The target is a bacterial plasmid stabilization protein, with this sequence: MYTIVVSHSAEKDLERLPNAILKRVVIAIDGLASEPRPSGCKKLKGEKEQLYRVRIGDYRIIYMIADKIQVVDIRRIRHRKEVYE

The starting binder is a nanobody, numbered sequentially along its chain: QVQLVESGGGLVQAGDSLTLSCAASGRTSSIILLGWFRQHPGKEREFVASIIKVIGTTYYADSVKGRFTISRDDVKNMVYLQMNSLKPEDTAVYYCAADSKDDDHPYLGYFPYWGQGTQVTVSS

The predicted pose of the binder on its target:
């Protein structure tokens, strides 16, 4: 099982989510603890860290995987139209 | 299926502190939200506090902010309610509640699972 940590930015992102998306995001994050690379995840290219994203509706969870210490760090939860921020 | 059992209720004096405990069993890995509710005599159940299990975010009713703290121990499948600066108006039956990722309800904050309740009585 991986330990889930949530960045300050991701905490703020969670506060702004519609409730129905929030439940789906919470379920997805819970799943990352047991399977950090689920079906449909995408490794972000060009990153020195192991950064990934998964899609939940129009939103993306951006996260880092540190396999050596078994941590998943939730970095951002962004609407697809906010991809450049 | 999730089972919830509360403990720690009792009779205390105004100004005292009390910790309630809730033990979860059954399909506990499916729990995504844990909460506390209370029911005053003759009234409907009211929200007290909740915690999103995986991320630890907490929510509180205005009437208890600054006095009550919800926490959990994921290894032991326990959730706690630390109640400080208790007042006679906190007298109620306190219930532990949970939501599960196995339920079809689309919104966070609906609680299909409930404990039996534990009585807290605060005397002046």
């Amino acid at each position: 099982m991986y330990t889930i940590v949530v960045s300050h930015s991701a905490e703020k992102d969670l506060e702004r989510l519609p409730n129905a998306i929030l439940k789906r995001v919470v379920i997805a994050i819970d799943g990352l603890a047991s399977e950090p690379r689920p079906s449909g995840c995408k490794k972000l290219k060009g990153e020195k860290e192991q950064l990934y994203r998964v899609r939940i509706g129009d939103y993306r969870i951006i996260y880092m995987i540190a396999d050596k210490i078994q941590v998943v760090d939730i970095r951002r939860i962004r609407h697809r139209k906010e991809v450049y921020e | 299926q999730v089972q919830l059992v509360e403990s720690g209720g009792g009779l205390v004096q105004a100004g005292d502190s009390l910790t309630l405990s809730c033990a979860a069993s059954g399909r506990t890995s499916s729990i995504i939200l844990l909460g506390w509710f209370r029911q005053h005599p003759g009234k409907e159940r009211e929200f007290v506090a909740s915690i999103i299990k995986v991320i630890g975010t907490t929510y509180y009713a205005d009437s208890v902010k600054g006095r009550f703290t919800i926490s959990r121990d994921d290894v032991k499948n326990m959730v706690y309610l630390q109640m400080n600066s208790l007042k006679p108006e906190d007298t109620a039956v306190y219930y532990c509640a949970a939501d599960s990722k196995d339920d079809d309800h689309p919104y966070l904050g609906y609680f299909p699972y409930w404990g039996q309740g534990t009585q807290v009585t605060v005397s002046s």

Every structure and effect we discuss comes from a structure prediction model, and real binding may differ.

We begin in the binder's CDR3 loop by mutating Pro106 to Val. This variant is predicted to bind more weakly. The proline only brushes the target's Ala20 and Lys23, while valine rests against Ala20, so closer contact with that alanine is not enough. Proline restricts the backbone, and it may be helping to hold the loop in shape. We keep the starting design.

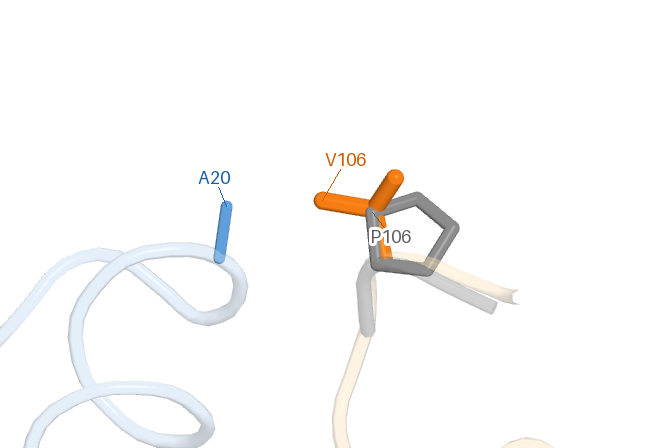
Pro106 to Val beside the target's Ala20, with the old side chain in gray, the new one in orange and target residues in blue. Dashes in these pictures mark polar contacts in a single prediction; the discussion ignores those that don't recur across predictions.

Two positions along, we take Leu108 to Gln, and predicted binding becomes far weaker. The leucine lies against Leu22 and Lys23 on a target helix and makes a backbone hydrogen bond to Asn19. With glutamine, the model cannot place the binder with any confidence. A polar amide is probably a poor partner for a surface made of leucine and the hydrocarbon stem of a lysine.

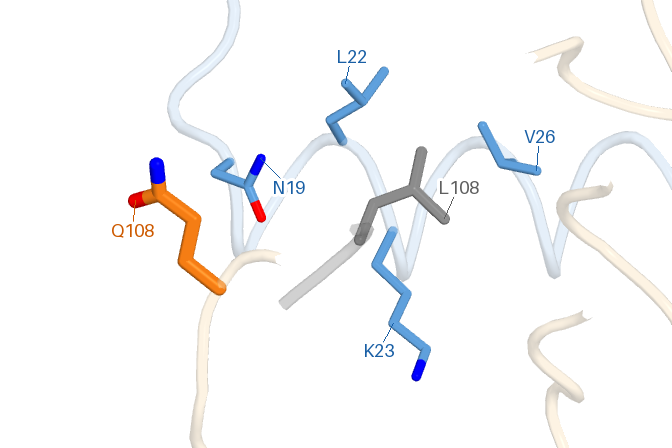
Leu108 to Gln, laid onto the earlier design's pose, with the target's Asn19, Leu22, Lys23 and Val26.

What about Leu108 to Lys? This too is predicted to bind far more weakly, and again no reliable pose emerges. Lysine has a long hydrocarbon stem, but it ends in a positive charge, which would presumably be unwelcome near the target's Leu22 and Lys23. Leucine stays.

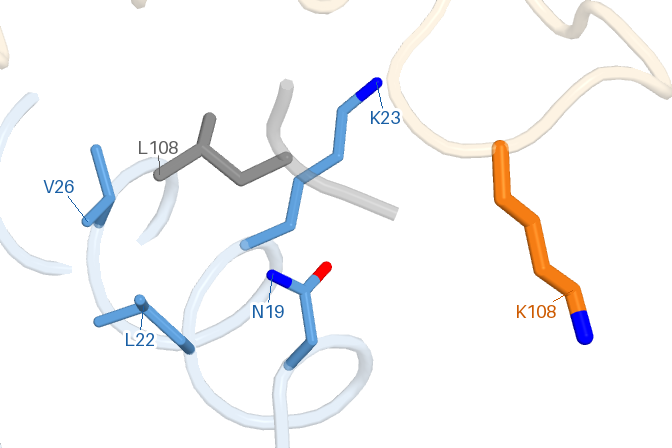
Leu108 to Lys, laid onto the earlier design's pose, with the target's Asn19, Leu22, Lys23 and Val26.

Now we mutate Pro106 to Asp, and the model expects weaker binding. Aspartate skims the target's Ala20 and Lys23 much as proline does, without forming a salt bridge, and the binder's neighboring Tyr107 loses its contact with Ala20. Both a nonpolar and a charged replacement fall short here, which fits the idea that proline shapes the loop.

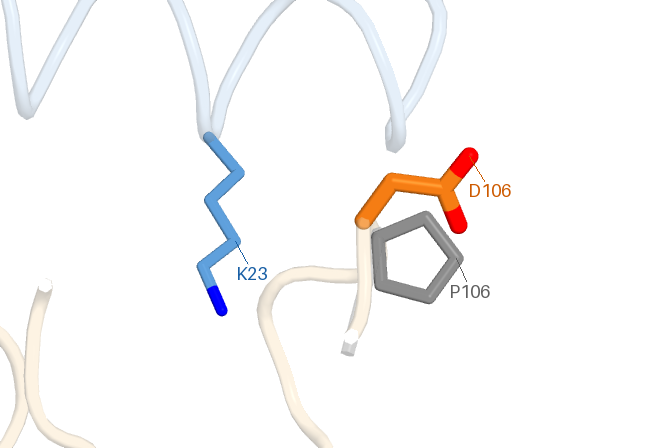
Pro106 to Asp, shown with the target's Lys23.

Next comes Leu108 to Phe, a variant predicted to bind more tightly. Phenylalanine keeps the backbone hydrogen bond to the target's Asn19 and lies against the same Leu22 and Lys23. Elsewhere, the binder's His105 gains packing against Lys23, while its Ile55 loses contact with the target's Ile29. The likely explanation is that a larger, flat, nonpolar side chain covers this patch more fully. We carry Phe108 forward in the best design so far.

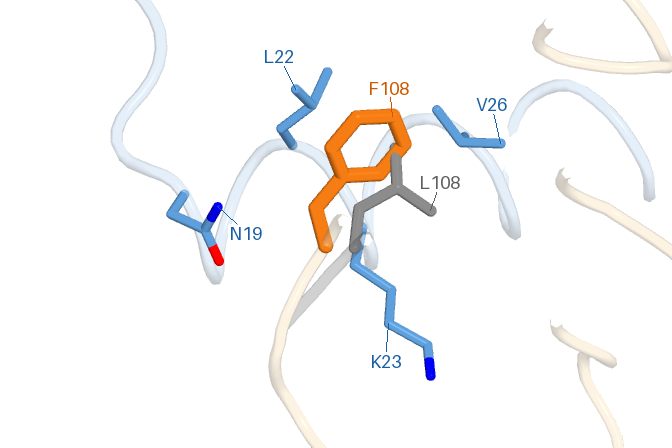
Leu108 to Phe among the target's Asn19, Leu22, Lys23 and Val26.

On that background, we change Ser100 to Val, also in CDR3. Predicted binding is essentially unchanged. Serine and valine both make only glancing contact with the target's Lys23, so the added nonpolar bulk seems to have little to press against. We stay with serine.

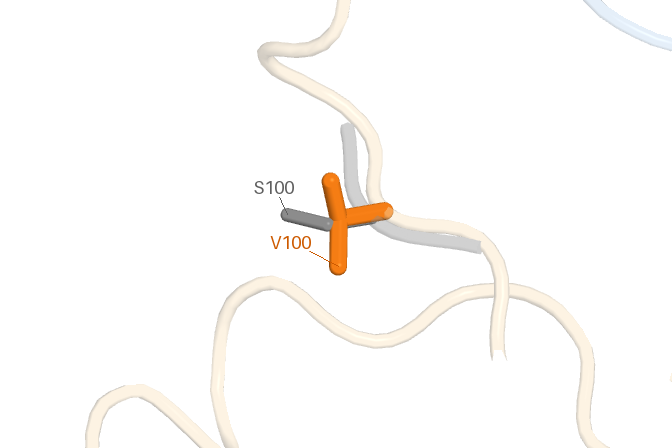
Ser100 to Val, with no target residue close enough to be drawn.

When we mutate Tyr107 to Leu, the variant is predicted to bind about as well as the best design so far. The tyrosine rests on the target's Asn19, whereas leucine just grazes Asn19 and Lys23. Apparently the aromatic ring's contact contributes little, but with nothing gained, tyrosine remains.

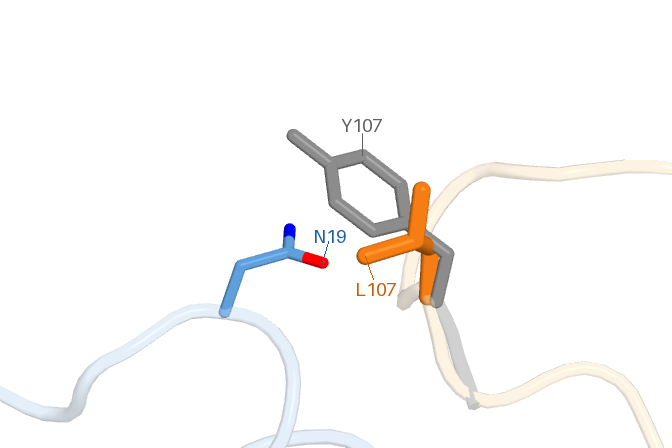
Tyr107 to Leu beside the target's Asn19.

Let's move to CDR2 and take Ile52 to Val. The prediction is weaker binding. Both side chains sit against Val26 on the target helix, so the partner is the same. Valine, however, is one carbon shorter, and probably fills the space less snugly. Notice that a contact can survive a mutation and still be worth less. We retain isoleucine.

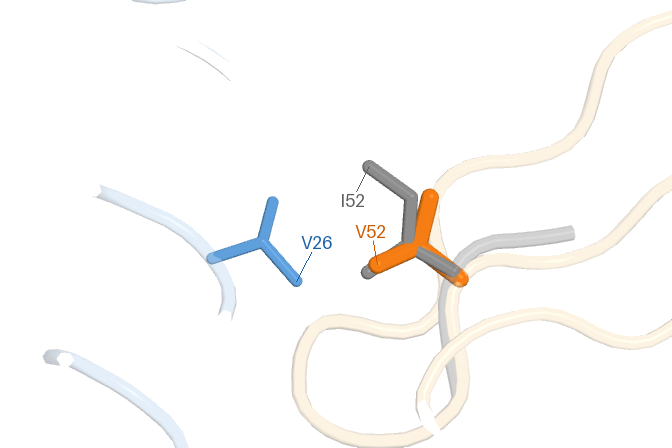
Ile52 to Val against the target's Val26.

Back in CDR3, we try Tyr107 to Asp, which is predicted to bind more weakly than the best design so far. The contact with the target's Asn19 disappears, leaving a faint touch on Lys23 and no salt bridge. Since leucine is tolerated with little contact, the lost packing seems an incomplete explanation. The negative charge may be the problem, perhaps because this binder loop is already rich in aspartates.

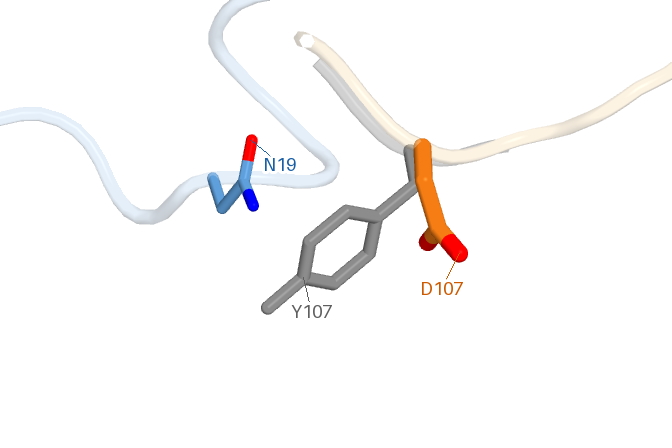
Tyr107 to Asp beside the target's Asn19.

Our next mutation is His105 to Gln, and it leaves predicted binding about where it was. Histidine engages the target's Lys23 through a backbone hydrogen bond, further hydrogen bonding and packing. Glutamine keeps only the backbone bond. That suggests the histidine's extra contacts add little overall. The variant is not adopted.

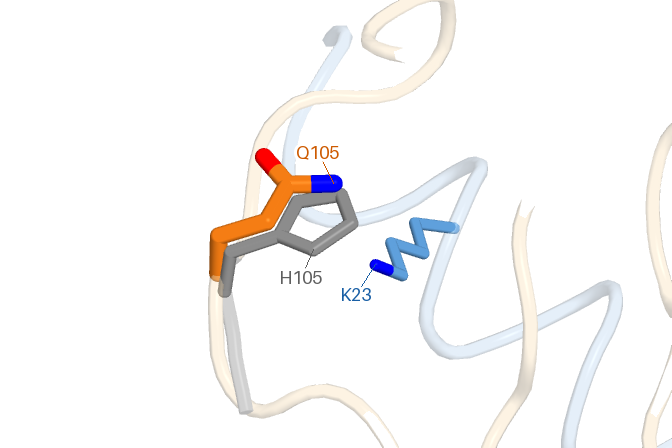
His105 to Gln next to the target's Lys23.

At the same position, we change His105 to Asn. Here the model predicts tighter binding. Like glutamine, asparagine retains just the backbone hydrogen bond to the target's Lys23, so the contacts do not explain the difference. One possibility is that the shorter amide suits the local turn of the loop. Asn105 joins Phe108 in the best design so far.

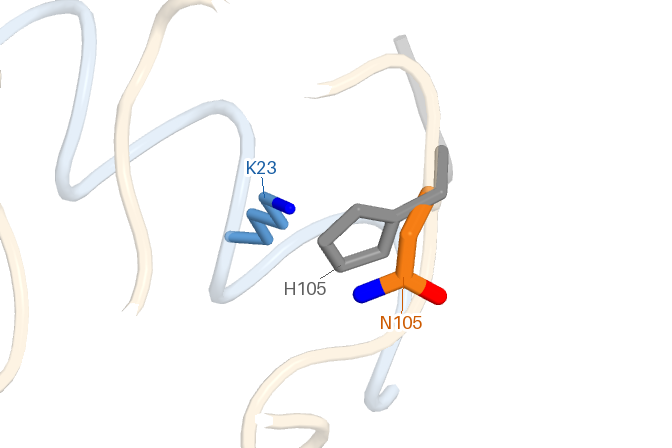
His105 to Asn next to the target's Lys23.

Returning to CDR2, we mutate Thr57 to Ile, and this variant is predicted to bind more tightly. Threonine has no consistent contact with the target, but isoleucine reaches Glu11 on a target helix. Glutamate is charged at its tip, yet its stem offers carbon atoms to lean on, so the longer nonpolar side chain plausibly extends the interface. We carry Ile57 forward along with Asn105 and Phe108.

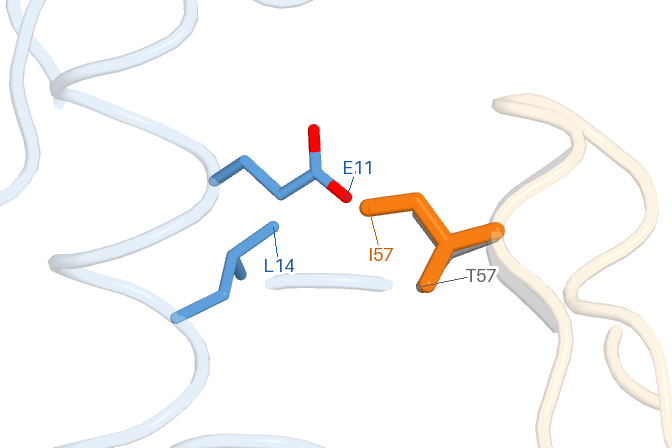
Thr57 to Ile, with the target's Glu11 and Leu14.

In CDR1, we take Ser29 to Asn, with no appreciable change in predicted binding. Either side chain only just meets the target's Asp30. This looks like the rim of the interface, where one small polar residue serves as well as another. Serine stays.

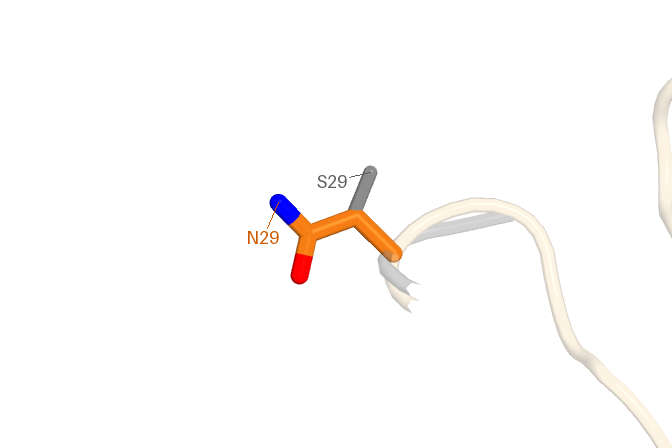
Ser29 to Asn, with no target residue near enough to be shown.

Now consider Lys101 to Thr in CDR3. The variant is expected to bind more weakly. The lysine does double duty: it lies along the target's Ile27 and forms a salt bridge with Asp30. Threonine preserves the contact with Ile27, but it is short and uncharged, and the salt bridge is gone. That loss is the likely cost, and we keep lysine.

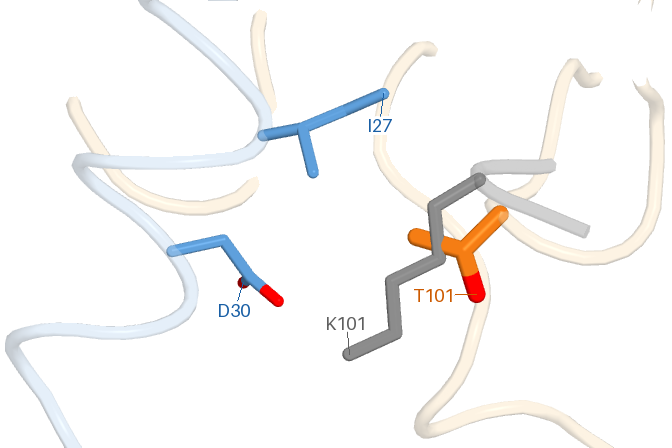
Lys101 to Thr, with the target's Ile27 and Asp30.

We revisit the CDR3 tyrosine with Tyr107 to Asn, and predicted binding holds roughly level. Asparagine gives up the close contact with the target's Asn19 and only lightly touches Asn19 and Lys23. Compare it with aspartate, which is nearly the same size but weakens predicted binding. The pair suggests that this position tolerates a small or polar side chain and objects to negative charge. Tyrosine remains in place.

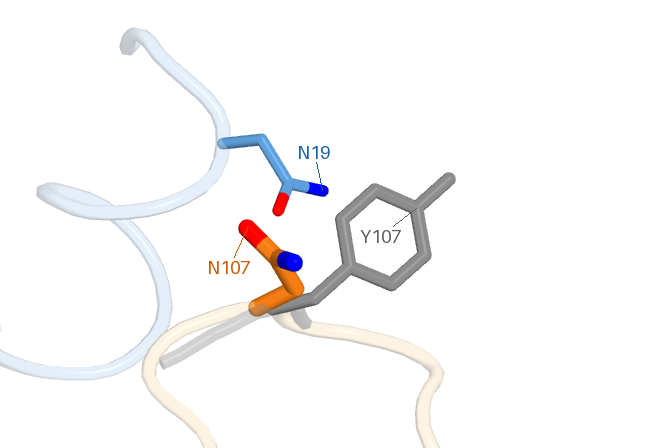
Tyr107 to Asn beside the target's Asn19.

Next door, we mutate Phe108 to Asn. This variant is predicted to bind far more weakly. Phenylalanine's packing against the target's Leu22 and Lys23 vanishes, as does the backbone hydrogen bond to Asn19, and asparagine finds no lasting contact. Over in CDR2, the binder's Val54 also loses the target's Ile4. Position 108 seems to be a nonpolar anchor that helps seat the whole binder.

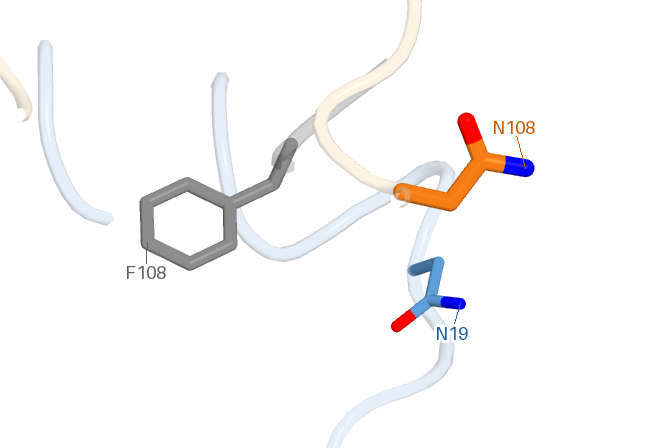
Phe108 to Asn near the target's Asn19, with the old binder laid onto the new pose.

Then we take Ile52 to Gly, and predicted binding drops sharply. Isoleucine covers the target's Val26, and with glycine the model no longer settles on a trustworthy pose. Removing the side chain probably leaves a gap and loosens CDR2. Together with the milder loss for valine, this suggests that the position needs isoleucine's full bulk.

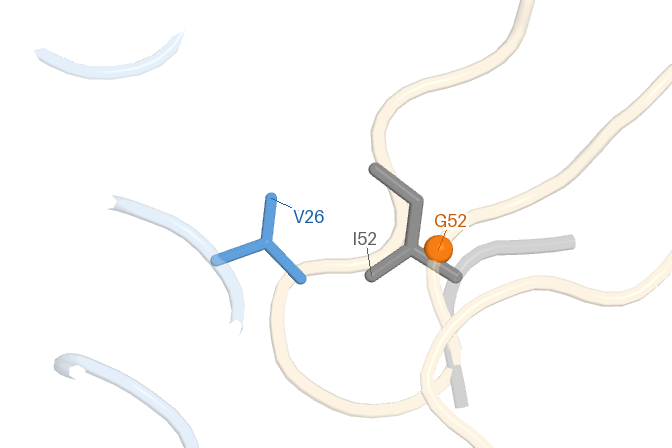
Ile52 to Gly, shown with the target's Val26.

In CDR1, we change Ile32 to Val. The model predicts much weaker binding. Isoleucine nestles against the target's Lys23 and Ile27, whereas valine loses Lys23 and makes only slight contact with Val26 and Ile27. The mutation looks conservative, but a single carbon apparently decides whether this side chain reaches the helix properly. We keep isoleucine.

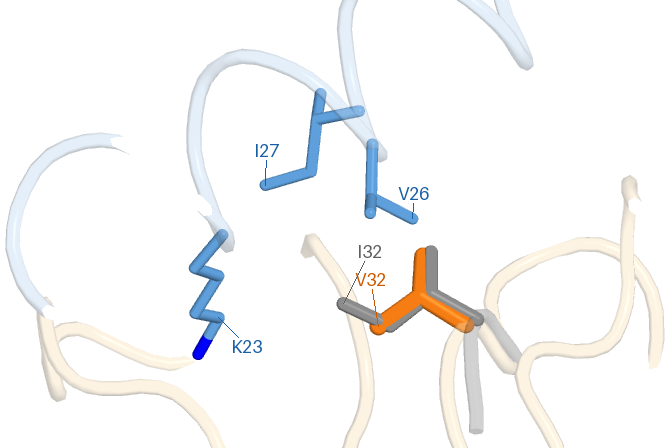
Ile32 to Val, with the target's Lys23, Val26 and Ile27.

Now we mutate Phe108 to Lys, and the variant is predicted to bind far more weakly than the best design so far. Lysine holds none of phenylalanine's contacts with the target's Asn19, Leu22 and Lys23. Elsewhere, the binder's Tyr59 meets the target's Glu15, and its Asp99 gains packing against Lys23, which hints at a shifted pose. These new contacts evidently do not make up for the nonpolar anchor.

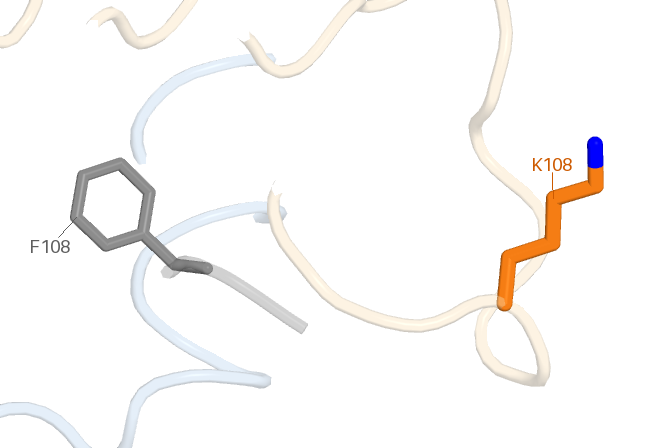
Phe108 to Lys, with the old binder laid onto the new pose and no target residue close enough to be drawn.

That leaves the best design overall with three mutations: Thr57 to Ile, His105 to Asn and Leu108 to Phe. It is predicted to bind far more tightly than the starting nanobody, and the model is confident in its interface.

Here is its sequence: QVQLVESGGGLVQAGDSLTLSCAASGRTSSIILLGWFRQHPGKEREFVASIIKVIGITYYADSVKGRFTISRDDVKNMVYLQMNSLKPEDTAVYYCAADSKDDDNPYFGYFPYWGQGTQVTVSS

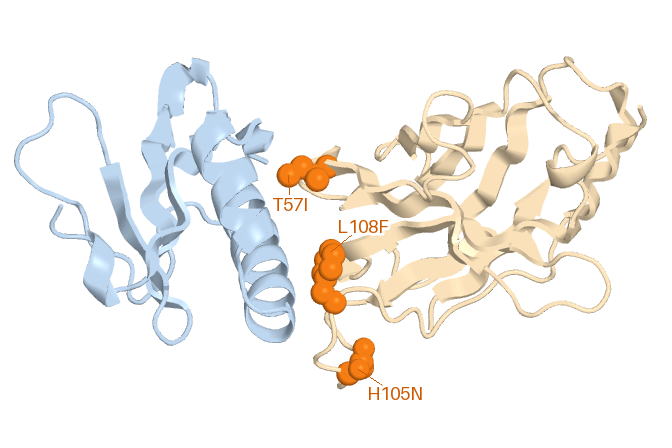
The final complex, with the target in pale blue, the binder in pale orange and the side chains that differ from the start as orange spheres.

So what does this target want from a binder? The predictions favor close nonpolar packing along its helical surface from Asn19 to Asp30. Binder position 108 needs a large hydrophobic side chain against the target's Leu22 and Lys23, with phenylalanine preferred to leucine. Isoleucine is favored at binder position 32, against Lys23 and Ile27, and at 52, against Val26. Another isoleucine at 57 extends the interface to the target's Glu11. The binder's Val54 and Ile55 cover the target's strand at Ile4 and Val6, though neither is varied here.

Among the polar contacts, the predictions favor the binder's Lys101 paired with the target's Asp30. The binder's Asp99 also forms a salt bridge, with Lys23, but its contribution is untested. Asparagine at 105 and proline at 106 are preferred, perhaps for the shape they give CDR3, while binder positions 29, 100 and 107 accept the neutral replacements tried. What the predictions tell us to avoid is a polar or charged side chain at 108, a smaller one at 32 or 52, aspartate at 107, replacing the proline at 106, and giving up the positive charge at 101.